The target is a bacterial KTSC domain-containing protein: MEKIRRWPIESSAVRTMGYDPESSTLEVEFSSGDVYRYYSVAPADVEALILADSKGTFINQVIKARYRFRQITG

The starting nanobody, numbered sequentially rather than by an antibody scheme: EVQLVESGGGLVQPGGSLTLSCAASGFTFSDYAMAWYRQAPGKKRELVAGILSNGGTAYMDSVKGRFTISRDNAKNSVYLQMNSLRAEDTAVYYCAAFMLADVGRKYWGQGTLVTVSS

The predicted pose of the binder on its target:
């Protein structure tokens, strides 16, 4: 699946976020407008991200440390 | 349709205990993270405790060691055991659910009032 639906997020660092459970791919649009995909992301880590006080910090400290990622070029 | 129904709120003295319950329907309960939030008058709603679909838990600092979140997937229910209650715990408590396919959307119950007063 090449397209992942994203939803608005209440966060200063993250504008929208989406997750495809079948491919385990998390896609994040940052407030900068940059969009990243994180691959093979465990559902539990997505759930923890949703609950995090700072989603930007959680992505930088946990998601980027655990998973391969690529910036999506528009 | 998603429904979350909280119960167990009431009046309790400082140092006392209450157990809140939240019954869920309209989704596959075992696949979703659940949480308790609270809102005191004039304040923003804040996360109190969360429990992941795999059972992992998280707590706000002020309730660690006093509150315990748990889930019973067979009963589609999430619980909050509140011990050593303080006046600052007075609030309306809300059950919330998250869907992985809709990571930014939370579903809310109607709330249950907890009052901690002498």
């Amino acid at each position: 699946m090449e397209k992942i639906r994203r939803w608005p997020i209440e966060s200063s660092a993250v504008r929208t976020m989406g997750y495809d459970p079948e491919s385990s791919t998390l896609e994040v649009e940052f407030s900068s407008g940059d969009v990243y995909r994180y691959y093979s992301v465990a559902p539990a880590d997505v759930e923890a991200l949703i609950l995090a006080d700072s989603k930007g910090t959680f992505i930088n400290q946990v998601i980027k440390a655990r998973y391969r990622f690529r910036q999506i070029t528009g | 349709e998603v429904q979350l129904v909280e119960s167990g709120g009431g009046l309790v003295q400082p140092g006392g205990s209450l157990t809140l319950s939240c019954a869920a329907s309209g989704f596959t309960f075992s696949d979703y993270a659940m949480a308790w939030y609270r809102q005191a008058p004039g304040k923003k709603r804040e996360l109190v405790a969360g429990i992941l679909s795999n059972g992992g838990t998280a707590y706000m600092d002020s309730v660690k060691g006093r509150f315990t979140i748990s889930r019973d997937n067979a009963k589609n229910s999430v619980y909050l055991q509140m011990n050593s209650l303080r006046a600052e715990d007075t609030a309306v408590y809300y059950c919330a659910a998250f869907m992985l396919a809709d990571v930014g959307r939370k579903y809310w119950g109607q709330g249950t009032l907890v009052t901690v007063s002498s």

All structures and outcomes here are computed predictions, and none has been confirmed by experiment.

## Step 1: N54→K and L100→M

Swapping N54→K in CDR2 and L100→M in CDR3 ranks lower than the start, which remains the incumbent. Binder L100 originally sits against target Y19, P43, V46 and E47, while N54 only grazes target A44 and E47. The variant has no reliable modelled placement, so neither swap can be singled out.

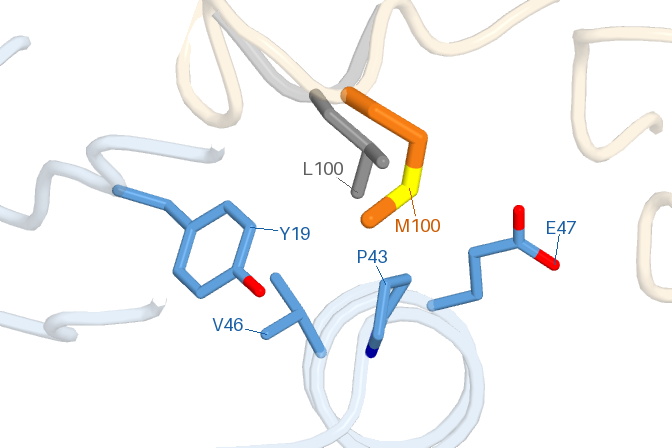
L100→M beside target Y19, P43, V46 and E47, with the old side chain gray, the new one orange and target residues blue. Each close-up shows one of several predicted models, with close polar atoms joined by dashes; the text goes by what most predictions agree on, which may be fewer bonds.

## Step 2: S53→T and F98→V

Together, S53→T in CDR2 and F98→V in CDR3 rank far higher, and both carry forward. Threonine keeps serine's backbone and side-chain hydrogen bonds to target E47 and adds packing against it. Valine covers target I50 and L51, as phenylalanine does, with less bulk.

Binder A35 now reaches target L51, and binder K106 meets target I50 and hydrogen-bonds to its backbone. The smaller residue may let the nanobody settle closer to this helix, though the two swaps share the credit.

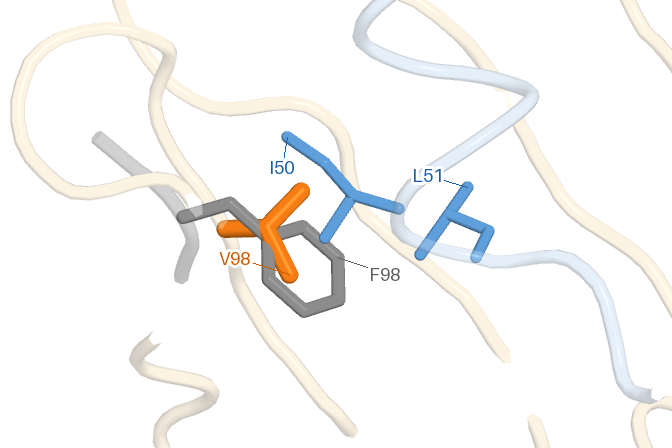
F98→V with target I50 and L51.

## Step 3: N54→I

On its own, N54→I is predicted to weaken binding sharply and is dropped. Asparagine merely brushes target A44, yet with isoleucine the complex has no dependable pose. So light a contact doesn't explain the loss. Perhaps a branched, hydrophobic residue suits the shape or exposure of this loop poorly.

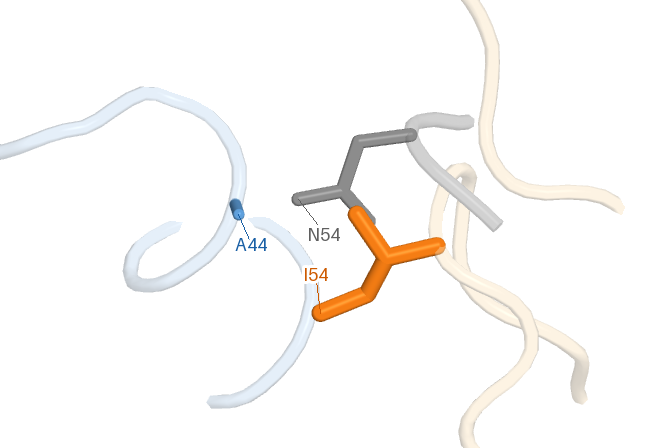
N54→I next to target A44.

## Step 4: V98→L and L100→G

The CDR3 pair V98→L and L100→G ranks far below the incumbent. No trustworthy pose emerges, leaving only the old contacts to reason from. Glycine removes the side chain that covers target Y19, P43, V46 and E47, while leucine adds bulk where valine meets target I50 and L51. Either could be costly.

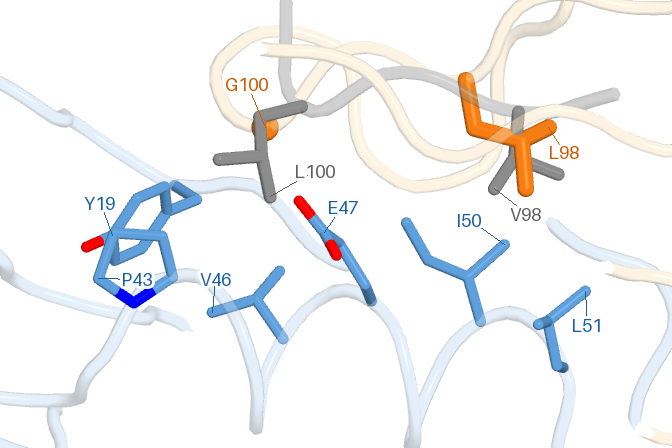
L100→G and V98→L with target Y19, P43, V46, E47, I50 and L51.

## Step 5: V103→I

V103→I in CDR3 is predicted to strengthen binding and joins the incumbent. Valine rests on target M17 and I50, and isoleucine keeps both while extending to target W7 and G18. The extra carbon seems to fill this largely nonpolar patch better, even though binder D102 stops packing against target W7, and binder K106 against target I50.

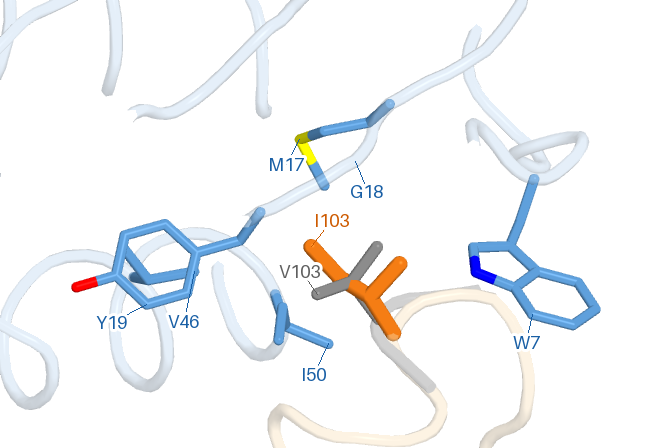
V103→I among target W7, M17, G18, Y19, V46 and I50.

## Step 6: V98→K and L100→F

With V98→K and L100→F, the design ranks far lower, so neither is kept. The nanobody can no longer be placed with confidence. Lysine would bring a charge to hydrophobic target I50 and L51, and a rigid ring may not fit leucine's place by target Y19 and V46, but both explanations are inferences.

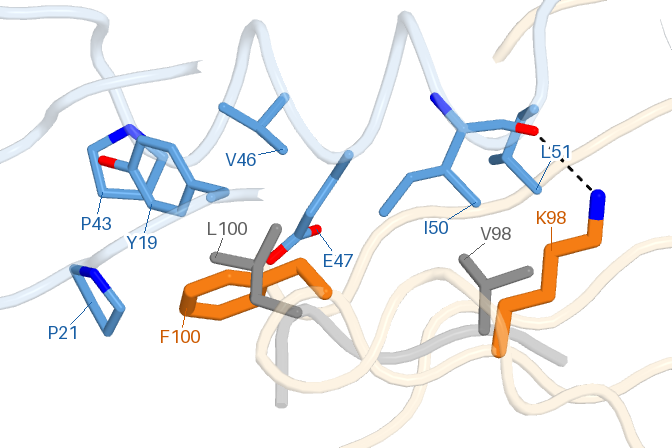
L100→F and V98→K with target Y19, P43, V46, E47, I50 and L51.

## Step 7: N54→D and V98→F

Combining N54→D with V98→F is predicted to weaken binding greatly, and the incumbent stands. Aspartate skims target A44 just as asparagine does. Phenylalanine touches target E47 as well as I50 and L51, but binder A35 loses target L51 and binder I103 loses target W7.

The A35 contact is one that appears in step 2, when F98 is replaced. That suggests the ring props the surfaces apart, although this pair doesn't isolate it.

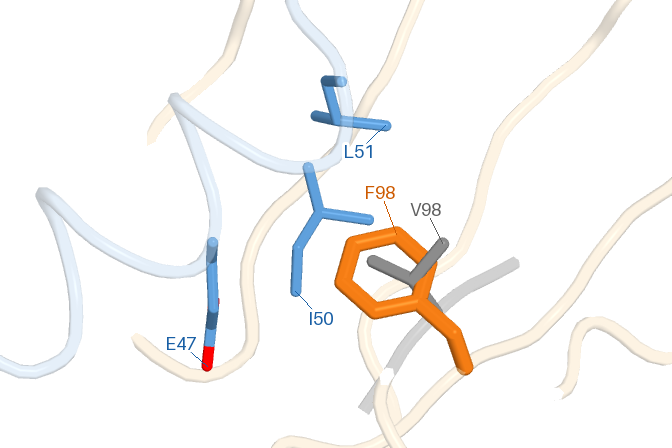
V98→F against target E47, I50 and L51.

## Step 8: M99→T and D102→N

Two CDR3 swaps, M99→T and D102→N, rank higher and give a new incumbent. Neither old residue holds a steady target contact, nor does T99, and N102 only grazes target W7. Elsewhere, binder L52 gains target A48, and binder I103 trades target W7 and M17 for Y19. Direct contacts explain little here, so the benefit may come from a shift in the loop or the removal of a negative charge.

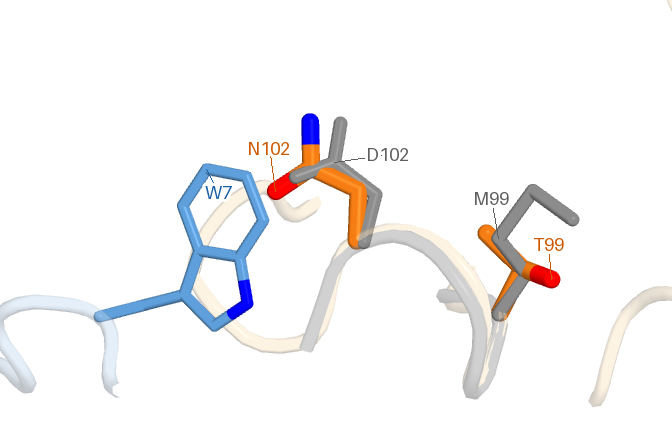
D102→N and M99→T with target W7.

## Step 9: A58→Y and T99→R

A58→Y in CDR2 plus T99→R ranks lower and is set aside. Tyrosine makes a glancing contact with target A48 that alanine lacks, and position 99 still has no stable partner. Binder I103 moves from target Y19 back to W7 and M17. This reverses the shift in step 8 and hints that position 99 influences the loop indirectly, though the tyrosine could also be responsible.

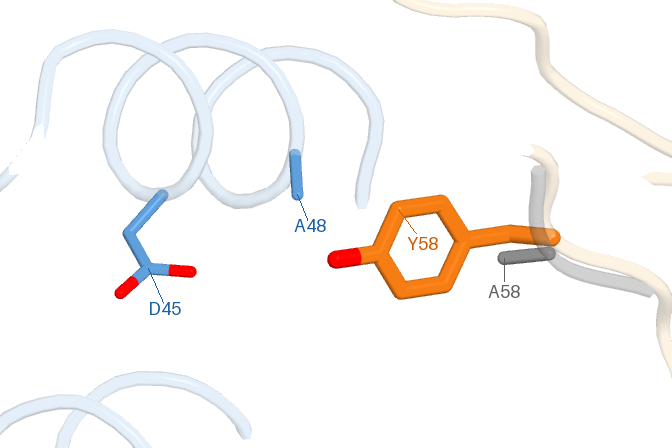
A58→Y near target D45 and A48.

## Step 10: A33→I

Predicted binding weakens sharply with A33→I in CDR1, so alanine stays. Alanine touches target E47, and isoleucine adds target I50 and L51. However, binder A35 loses target L51, and two framework hydrogen bonds vanish: binder Y37 to the backbone of target L51, and the backbone of binder L47 to target D53. The larger side chain probably acts as a wedge, gaining contacts at its neighbours' expense.

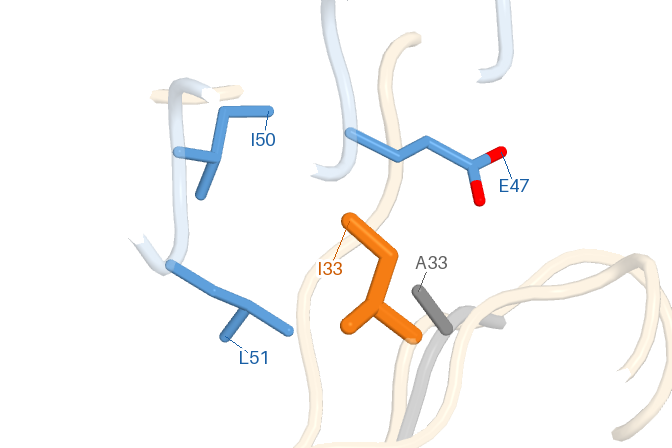
A33→I with target E47, I50 and L51.

## Step 11: N54→D

Alone, N54→D ranks about level with the incumbent, which keeps asparagine. Both residues just brush target A44, and their similar size and polarity may be why aspartate is tolerated where isoleucine is not. Although the background has changed since step 7, this points to V98→F as the main cause of that loss.

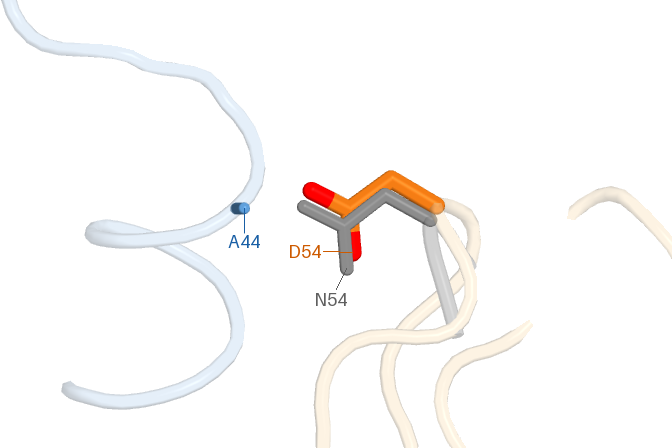
N54→D beside target A44.

## Step 12: A58→F

A58→F leaves predicted binding essentially unchanged and is not adopted. Alanine has no steady contact, whereas the ring lies against target A48 and L51. Meanwhile, binder L47 loses target L51 and binder L52 loses target A48. Phenylalanine appears to take over surface that is already covered.

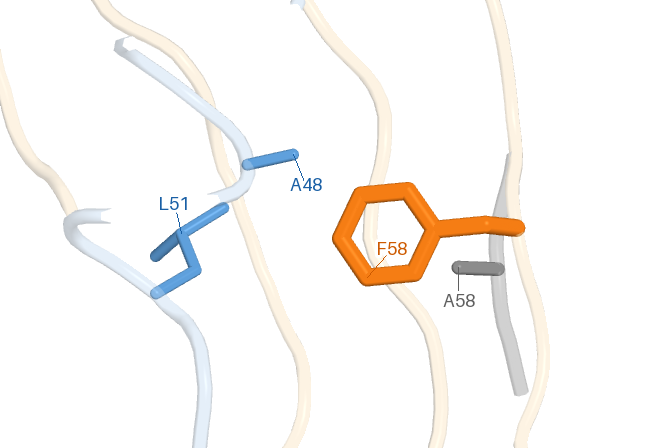
A58→F with target A48 and L51.

## Step 13: L52→H and T53→H

The double swap L52→H and T53→H ranks far lower and is discarded. H52 keeps leucine's contacts with target A44, E47 and A48 and adds a hydrogen bond to E47, while H53 retains the same kinds of contact as threonine. The contacts therefore don't account for the drop. Fitting two bulky polar rings around one glutamate may carry a cost in strain or lost hydration.

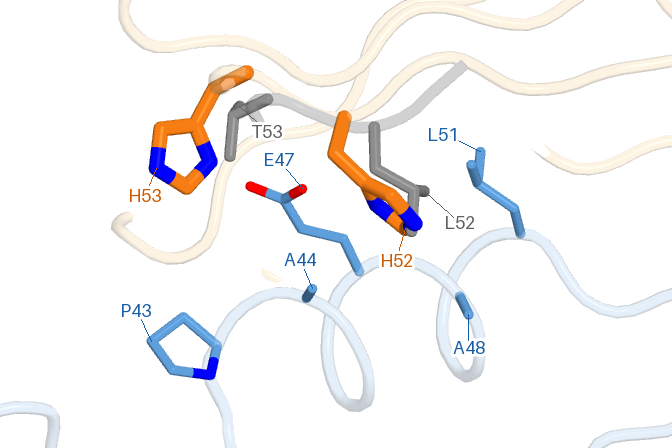
L52→H and T53→H with target P43, A44, E47, A48 and L51.

## Step 14: T53→H and G104→F

Pairing T53→H with G104→F in CDR3 is predicted to weaken binding greatly, leaving the incumbent in place. Histidine again preserves the hydrogen bonds to target E47. Glycine lightly touches target W7, P8 and I9, whereas phenylalanine presses on target W7, I9, M17, G18 and I50.

The added packing doesn't explain the result. H53 is suspect because it also features in step 13, but the loop may equally need glycine's backbone freedom.

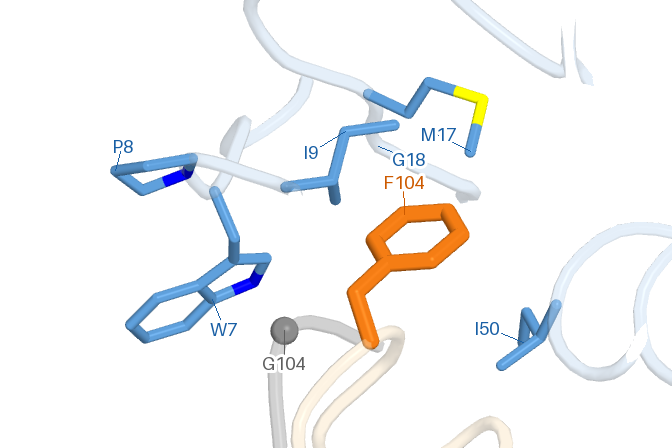
G104→F among target W7, P8, I9, M17, G18 and I50.

## Step 15: L52→N and L100→V

L52→N with L100→V ranks below the incumbent, so both leucines remain. Asparagine holds target A44 and E47 but loses A48, and valine holds target Y19, P43 and V46 but loses E47. Binder I103 also slips from target Y19 to W7 and M17. Each swap thins the packing on the target helix, which plausibly contributes to the loss.

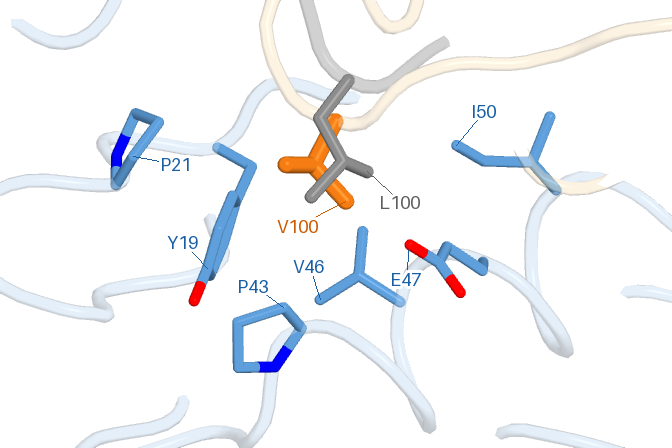
L100→V with target Y19, P21, P43, V46, E47 and I50.

## Step 16: A101→H and G104→I

The variant carrying A101→H and G104→I in CDR3 ranks lower and is not kept. Histidine gives up alanine's faint contact with target W7. Isoleucine replaces glycine's light touch with packing on target W7, M17, G18 and I50, but binder I103 loses target G18, Y19 and I50 and picks up W7. Binder K106 regains packing on target I50. A side chain at 104 seems to compete with I103 for one patch, though the histidine's share is unknown.

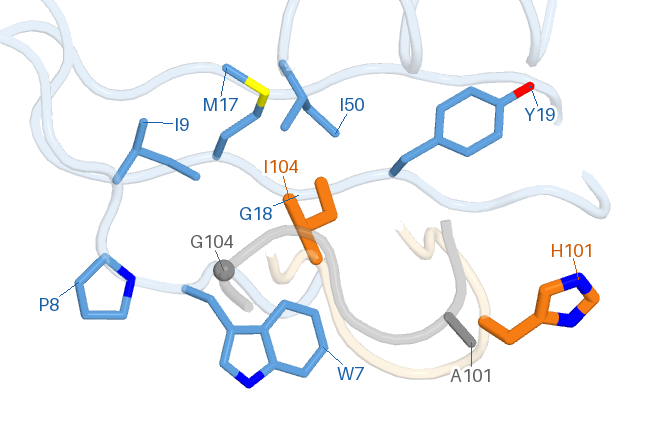
G104→I and A101→H with target W7, M17, G18, Y19 and I50.

## Step 17: I103→L

I103→L makes no appreciable difference to the ranking, and isoleucine stays. Leucine keeps target G18 and I50, gives up Y19, and adds W7, M17 and V46. This patch appears to accept either shape of a hydrophobic side chain this size.

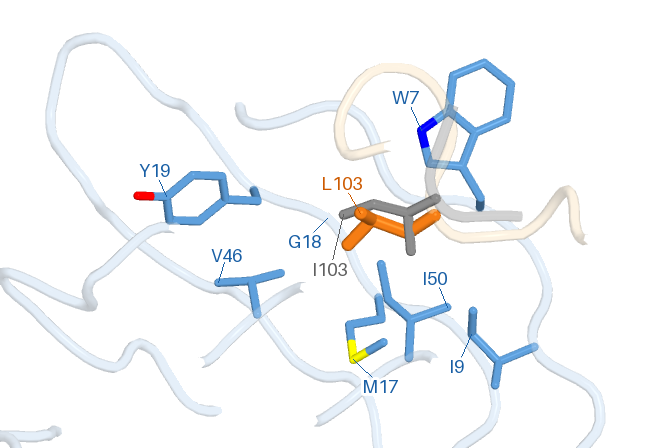
I103→L among target W7, M17, G18, Y19, V46 and I50.

## The final design and what the target wants

The best design overall comes from step 8. It carries S53→T, F98→V, M99→T, D102→N and V103→I, ranks far higher than the start, and has a confidently predicted interface.

Final sequence: EVQLVESGGGLVQPGGSLTLSCAASGFTFSDYAMAWYRQAPGKKRELVAGILTNGGTAYMDSVKGRFTISRDNAKNSVYLQMNSLRAEDTAVYYCAAVTLANIGRKYWGQGTLVTVSS

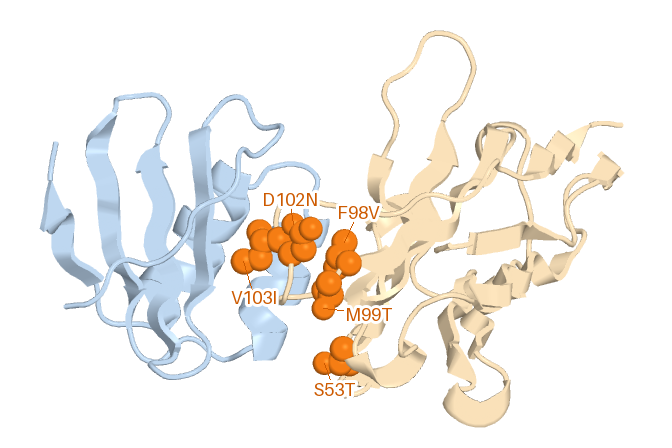
The whole final complex, with the target pale blue, the binder pale orange and side chains that differ from the start as orange spheres.

The predictions favor closely fitted aliphatic side chains against the target helix spanning P43 to L51 and the neighbouring strand. On the binder, that means valine at 98 for target I50 and L51, leucine at 100 for target Y19, P43, V46 and E47, and isoleucine or leucine at 103 for the patch around target G18 and I50.

Target E47 is the main polar anchor, hydrogen-bonded by binder T53 and flanked by binder A33 and L52. A small residue at 33 appears to preserve the A35 contact and the framework hydrogen bonds from binder Y37 and L47. Around the edges, the predictions favor asparagine or aspartate at 54, glycine at 104, and T99 together with N102.

They disfavor isoleucine at 33 or 54. On the less direct evidence of paired swaps, they also disfavor bulk or charge at 98, replacing L52 or L100, histidine at 53, and large residues at 104. Extra contacts alone are a poor guide, especially when they displace ones that a neighbour already makes.